Mutational analysis of a minibinder against a Halostagnicola DUF7344 domain-containing protein

Target, a DUF7344 domain-containing protein from Halostagnicola: MSNDAVDPKVIDAVFDVLCKRDRRYALYFLLEHDRVSIQDLGNVVTGWVKADSSEIGHKDDRDTMVTAFRHRHVPLLIESSLVDYDEATESLSLSPCSDDARSLIERACAEETGA

Starting design, an 84-residue minibinder: MTKEELKKILEKLLKKIEETPPDETLKISEEEFKEIFGNNMSSIARLPPKIFGKLAKYLFFFELSPKEKEEGKEAIKEVLKELN

Backbone model:
């Protein structure tokens, strides 16, 4: 069992992704769901954000979030190597990232949600 | 939030869906949202992602299409079974 320090580049990449709530919620969902379309991911994150804010969502909120995922968040997630993207289905799964990256995501999830 | 509080919320939503004709869009007013959720919306967002992720697409929107109602109904029933 290694206690190697986490590669600084991995830490930087993980925190760049995790600094935005929308991306955190997407990763938390992917921890529990194997393959998720961009459409479904955006819809789930919208519901999560609205619940957290105690606000009621409209259809336009879903559309705006899906657009943000398609054009901004998903490209960043792919670039960071945290997700595997299937272009044919426009779907994502959590990539087999290093144990360190996954542990950080799991820890953030535990601290931010019910644990 | 307790399991009993969550069960009550989900049972109210399930009843609302089942009362709406299958081919009609469910519309939930702000007053109805307050009656169903009270002050519990943010507490629901803090549920484990395994549970909340099943519900997030359906619970917090003014309108659910006929397709969304059917999917939401099944999601609610699944979570209710897990709470028993």
């Amino acid at each position: 069992m290694s206690n190697d320090a986490v590669d600084p580049k991995v830490i930087d990449a993980v925190f760049d992704v995790l600094c935005k709530r929308d991306r955190r919620y997407a990763l938390y969902f992917l921890l529990e769901h194997d393959r998720v379309s961009i459409q479904d991911l955006g819809n789930v994150v919208t519901g999560w954000v609205k619940a957290d804010s105690s606000e009621i969502g409209h259809k336009d909120d879903r559309d705006t979030m899906v657009t943000a995922f398609r054009h901004r968040h998903v490209p960043l997630l792919i670039e960071s190597s945290l997700v595997d993207y299937d272009e044919a289905t426009e779907s994502l799964s959590l990539s087999p990232c290093s144990d360190d990256a996954r542990s950080l995501i799991e820890r953030a999830c535990a601290e931010e949600t019910g644990a | 939030m307790t399991k009993e509080e969550l069960k009550k919320i989900l049972e109210k939503l399930l009843k609302k869906i089942e009362e709406t004709p299958p081919d009609e869009t469910l519309k939930i007013s702000e007053e109805e949202f307050k009656e169903i959720f009270g002050n519990n919306m943010s507490s629901i967002a803090r549920l484990p992602p395994k549970i909340f992720g099943k519900l997030a697409k359906y619970l917090f929107f003014f309108e659910l299409s006929p397709k969304e109602k059917e999917e939401g109904k099944e999601a609610i029933k699944e979570v209710l079974k897990e709470l028993n």

The site comprised a helical surface around target Val44, Gly47, Trp48 and Ala51, a loop from Ser54 to His58, and the charged residues Glu32, Asp40, Asp52 and Arg62. The binder met it mainly through its third and fourth helices and the loop that follows them. All structures and effects on binding were computed by a predictive model, not measured. Each variant was made from, and compared with, the best design so far.

F33R + F62H replaced two binder phenylalanines that lay against target Ile56, with Phe62 also contacting target His58. Predicted binding was improved, and both mutations were carried forward. Binder Arg33 still met Ile56, while His62 lost that contact but kept His58 and a backbone hydrogen bond to target Gly57. These contacts did not explain the gain.

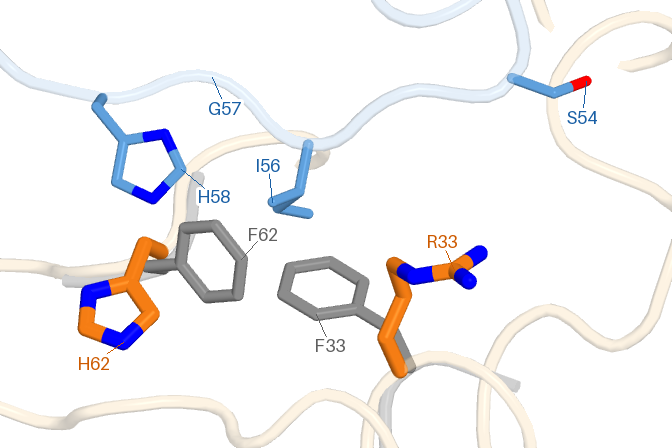
F33R + F62H near target Ile56, Gly57 and His58, with old side chains in gray, new ones in orange and target residues in blue. Each close-up shows one of several predicted models, with close polar atoms joined by dashes; only those that persist from model to model count as bonds in the text.

M41T shortened a third-helix methionine that rested on target Ser54 and Glu55. Computed binding was essentially unchanged, and the mutation was not kept. Thr41 formed hydrogen bonds to target Ser54 and the Ala51 backbone, which may only have repaid the cost of taking polar groups out of water.

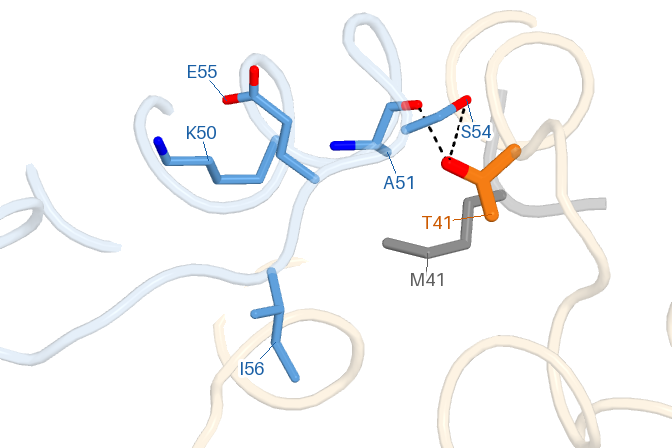
M41T beside target Ala51, Ser54 and Glu55.

R46E + F61N + H62Y altered the binder arginine paired with target Asp52, the loop phenylalanine lying across target Thr46, Gly47, Gly57 and Arg62, and the histidine beside target His58. The variant underperformed severely in silico. It could not be placed reliably on the target. An acid facing Asp52 and the loss of a broad aromatic contact were both plausible causes.

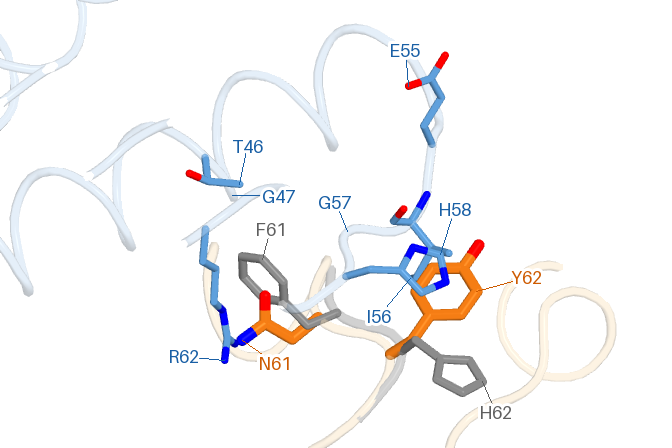
F61N and H62Y, laid onto the earlier design's pose, with target Thr46, Gly47, Gly57, His58 and Arg62.

P49Y + K50Y put two tyrosines in the fourth helix, where Pro49 had contacted target Trp48 and Cys109 and Lys50 had grazed target Glu32. Computed binding went down sharply. Tyr49 hydrogen-bonded to Glu32 but gave up the proline's contacts, and Tyr50 found no stable partner. The surface by Trp48 probably suited a compact ring better.

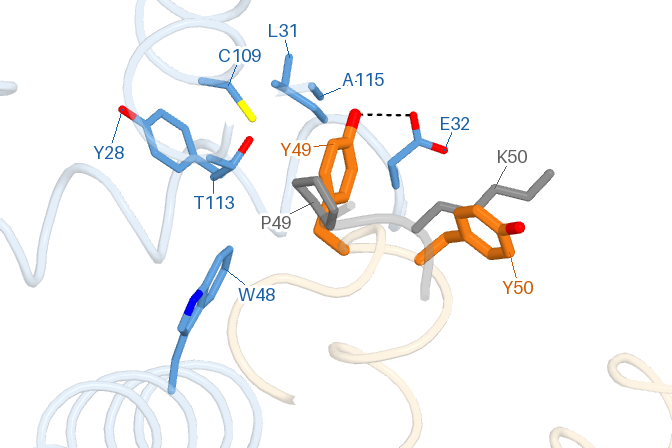
P49Y + K50Y near target Glu32, Trp48 and Cys109.

L47D + K50Q + E68Q changed two binder residues in marginal contact with target Thr113 and Glu32, along with the fifth-helix glutamate that formed a salt bridge with target Arg62. Predicted binding was reduced. Gln50 settled against Glu32, but Asp47 made no lasting contact and Gln68 only brushed Arg62. The lost charge pair was a likely contributor.

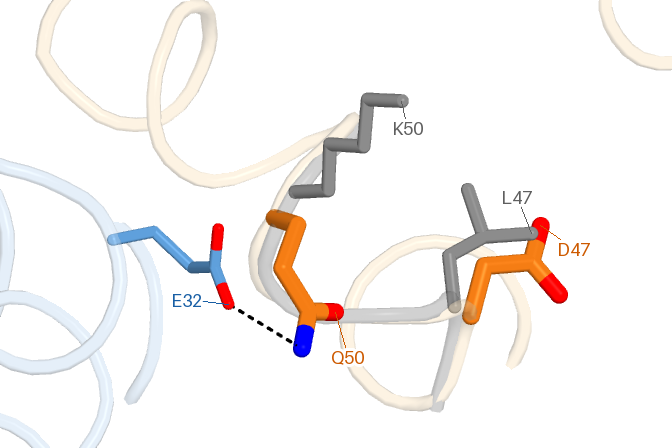
L47D and K50Q with target Glu32.

P49S + K57E + F61L replaced the proline on target Trp48, the phenylalanine over target Gly47, and binder Lys57, which paired with target Asp40 and lay along Asn43 and Val44. Computed binding fell steeply. No dependable complex emerged. Repulsion between Glu57 and Asp40 may have added to the loss of nonpolar surface at the other two positions.

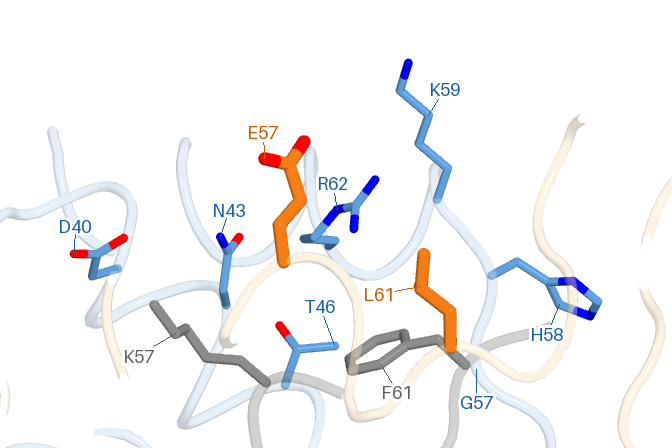
K57E and F61L with target Asp40, Asn43, Thr46 and Arg62.

S42P + F52M + H62F changed a serine whose backbone hydrogen-bonded to target Ala51, a phenylalanine against target Trp48 and Ala51, and the histidine next to target His58. This variant outperformed the best design so far by a wide margin in silico, and all three mutations were kept. Pro42, which has no amide hydrogen, lost the backbone bond, Met52 stayed on Trp48, and the restored Phe62 regained target Ile56. Binder Met41, Pro49 and Ala56 gained contacts with target Ala51, Tyr28 and Gly47, respectively. This suggested closer seating of the helices, although no single mutation could be credited.

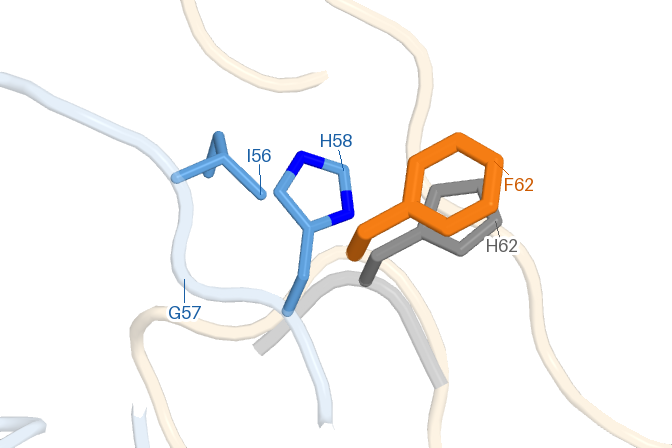
H62F beside target Ile56, Gly57 and His58.

M52V + F62W shrank the side chain on target Trp48 and enlarged the ring on target Ile56 and His58. Predicted binding stayed about level, and neither mutation was retained. Val52 still reached Trp48, and Trp62 added hydrogen bonds to His58 and the Ile56 backbone. Either both changes were near neutral or their effects cancelled.

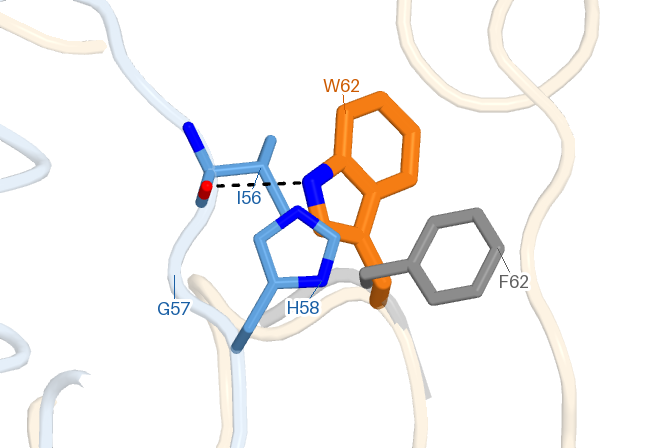
F62W beside target Ile56, Gly57 and His58.

R33E + F60L reversed a charge next to target Ile56 and replaced a loop phenylalanine that covered target Gly47 and Ala51. Computed binding went down. Glu33 still touched Ile56, and Leu60 kept Gly47 and a backbone hydrogen bond to target Gly57, but no longer reached Ala51. Poorer coverage of the target helix was a possible cause, as was the charge reversal.

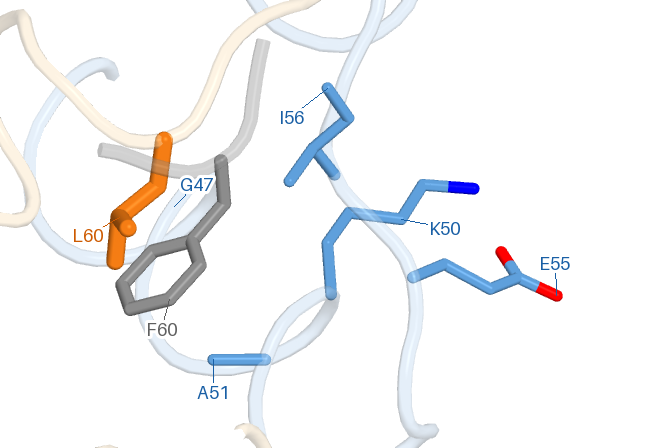
F60L near target Gly47, Lys50 and Ala51.

A45L + K50Q + F61L enlarged an alanine set against target Ala51 and Asp52, neutralized the lysine near target Glu32, and removed the ring over target Thr46 and Gly47. Predicted binding was greatly reduced, and the model gave no trustworthy arrangement of the two chains. Leu45 may have been too bulky, and Leu61 may have been a poor substitute for a flat ring over the backbone that glycine leaves exposed.

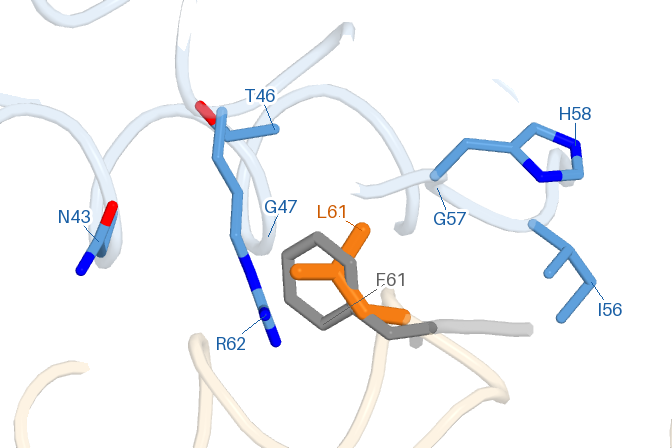
F61L, laid onto the earlier design's pose, with target Thr46, Gly47, Gly57 and Arg62.

L64E + E68M placed an acid at a loop position that skimmed target Arg62 and removed the glutamate paired with that arginine. The variant underperformed heavily in silico. Glu64 took over the salt bridge, but the backbone hydrogen bonds from binder Lys57 to target Arg62 and from binder Phe62 to target Gly57 were lost. Forming the pair from a new position may have pulled the binder loop out of alignment.

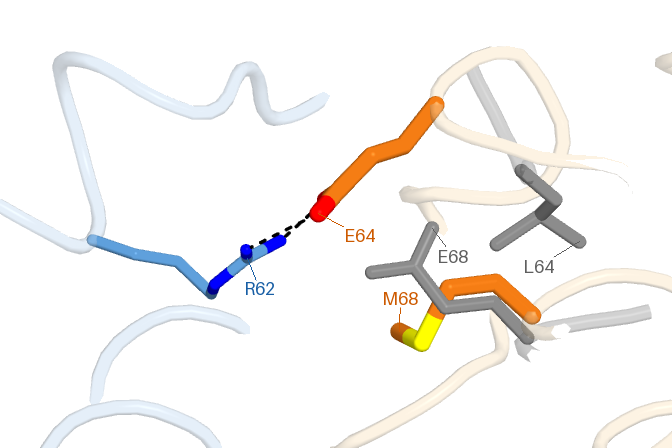
L64E + E68M with target Arg62.

R46Y + F62M + E68A replaced the binder's charged partners for target Asp52 and Arg62, together with the ring on target Ile56 and His58. A large drop in computed binding followed, and the binder's position became uncertain. Removing both charge pairs offered a likely explanation, though a contribution from Met62 could not be excluded.

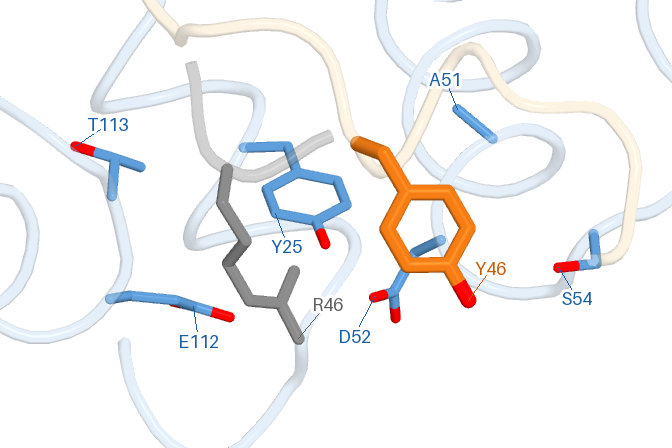
R46Y, laid onto the earlier design's pose, with target Ala51, Asp52 and Glu112.

L59F enlarged a loop residue that had no persistent contact with the target. Computed binding went up, and the mutation was carried forward. Phe59 made no persistent contact either, and binder Lys57 lost its contact with target Asn43, so the interface did not account for the gain. The ring might have steadied the loop carrying binder residues 60 to 62.

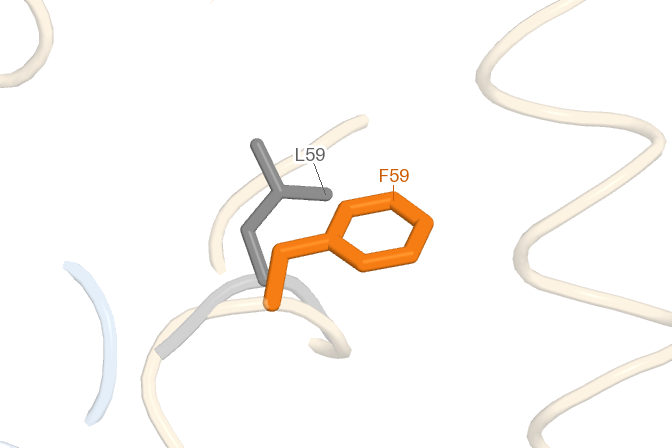
L59F, with no target residue close enough to be drawn.

R46Y alone replaced the arginine that paired with target Asp52 and shared a backbone hydrogen bond with target Gly114. Predicted binding was sharply reduced. No reliable binding mode remained. This single mutation supported the inference that a long, positive side chain was needed opposite Asp52, consistent with both earlier variants that lacked Arg46.

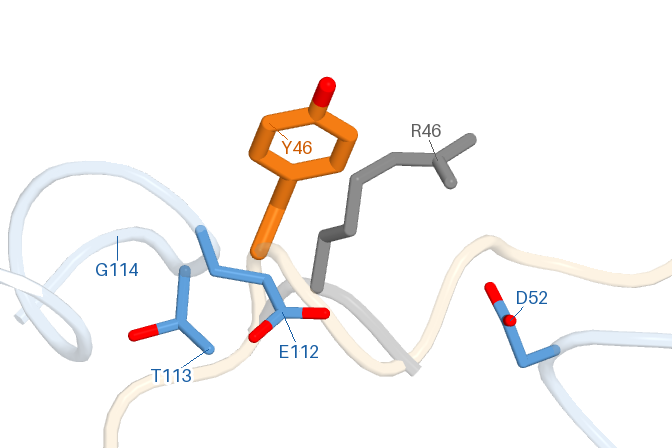
R46Y, laid onto the earlier design's pose, with target Asp52, Glu112, Thr113 and Gly114.

M52W + F60Y added bulk against target Trp48 and a hydroxyl to the ring over target Gly47 and Ala51. In silico, it underperformed by a large margin. The model could not settle on a complex. Crowding at either position was plausible, and the hydroxyl may also have been buried without a partner.

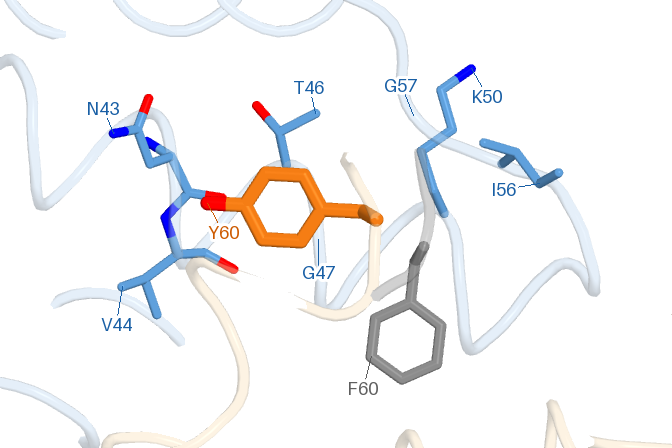
F60Y near target Thr46, Gly47, Lys50 and Gly57.

M52L exchanged the methionine on target Trp48 for a branched residue of similar size. Computed binding went down. Leu52 still contacted Trp48, and binder Lys50 gained contact with target Glu32, leaving the decline unexplained. Methionine's flexibility may have allowed a better fit, although branched valine had been tolerated alongside F62W.

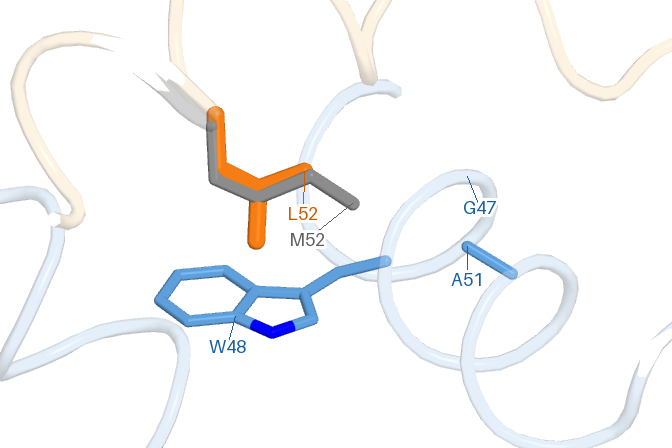
M52L beside target Gly47, Trp48 and Ala51.

The best design overall carried F33R + S42P + F52M + L59F, with position 62 returned to phenylalanine. Its predicted binding was greatly improved over the start, and its interface was modelled with confidence.

Final design: MTKEELKKILEKLLKKIEETPPDETLKISEEERKEIFGNNMPSIARLPPKIMGKLAKYFFFFELSPKEKEEGKEAIKEVLKELN

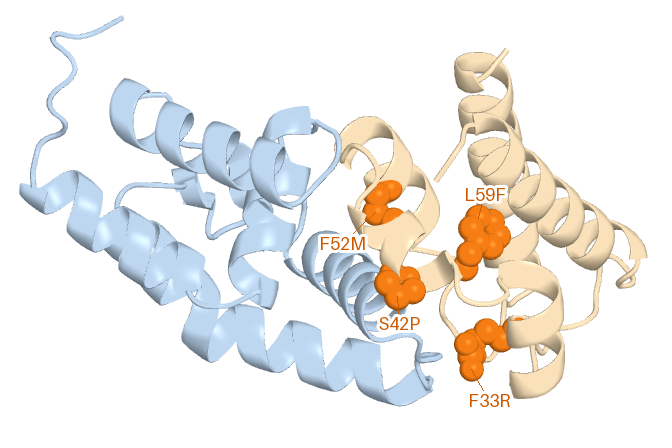
The final complex, with the target in pale blue, the binder in pale orange and side chains that differ from the start as orange spheres.

Taken together, the predictions favored a closely fitted nonpolar interface supported by salt bridges. The clearest requirement was binder Arg46 opposite target Asp52. Binder Lys57 opposite target Asp40 and binder Glu68 opposite target Arg62 also appeared valuable, although they were changed only in combination. Around target Trp48 and Ala51, the preferred binder had a small Ala45, a compact Pro49 and a flexible Met52. Its loop laid Phe60 and Phe61 over target Gly47 and hydrogen-bonded to target Gly57 through the backbone of residues 60 and 62. Position 62 accepted several aromatic residues, and Phe59 helped without a direct contact. The predictions argued against leucine at 52 and against removing, reversing or relocating the paired charges. With less certainty, because the mutations came in groups, they also argued against bulky residues at 45 and 49, tryptophan at 52, and replacing the phenylalanines at 60 and 61.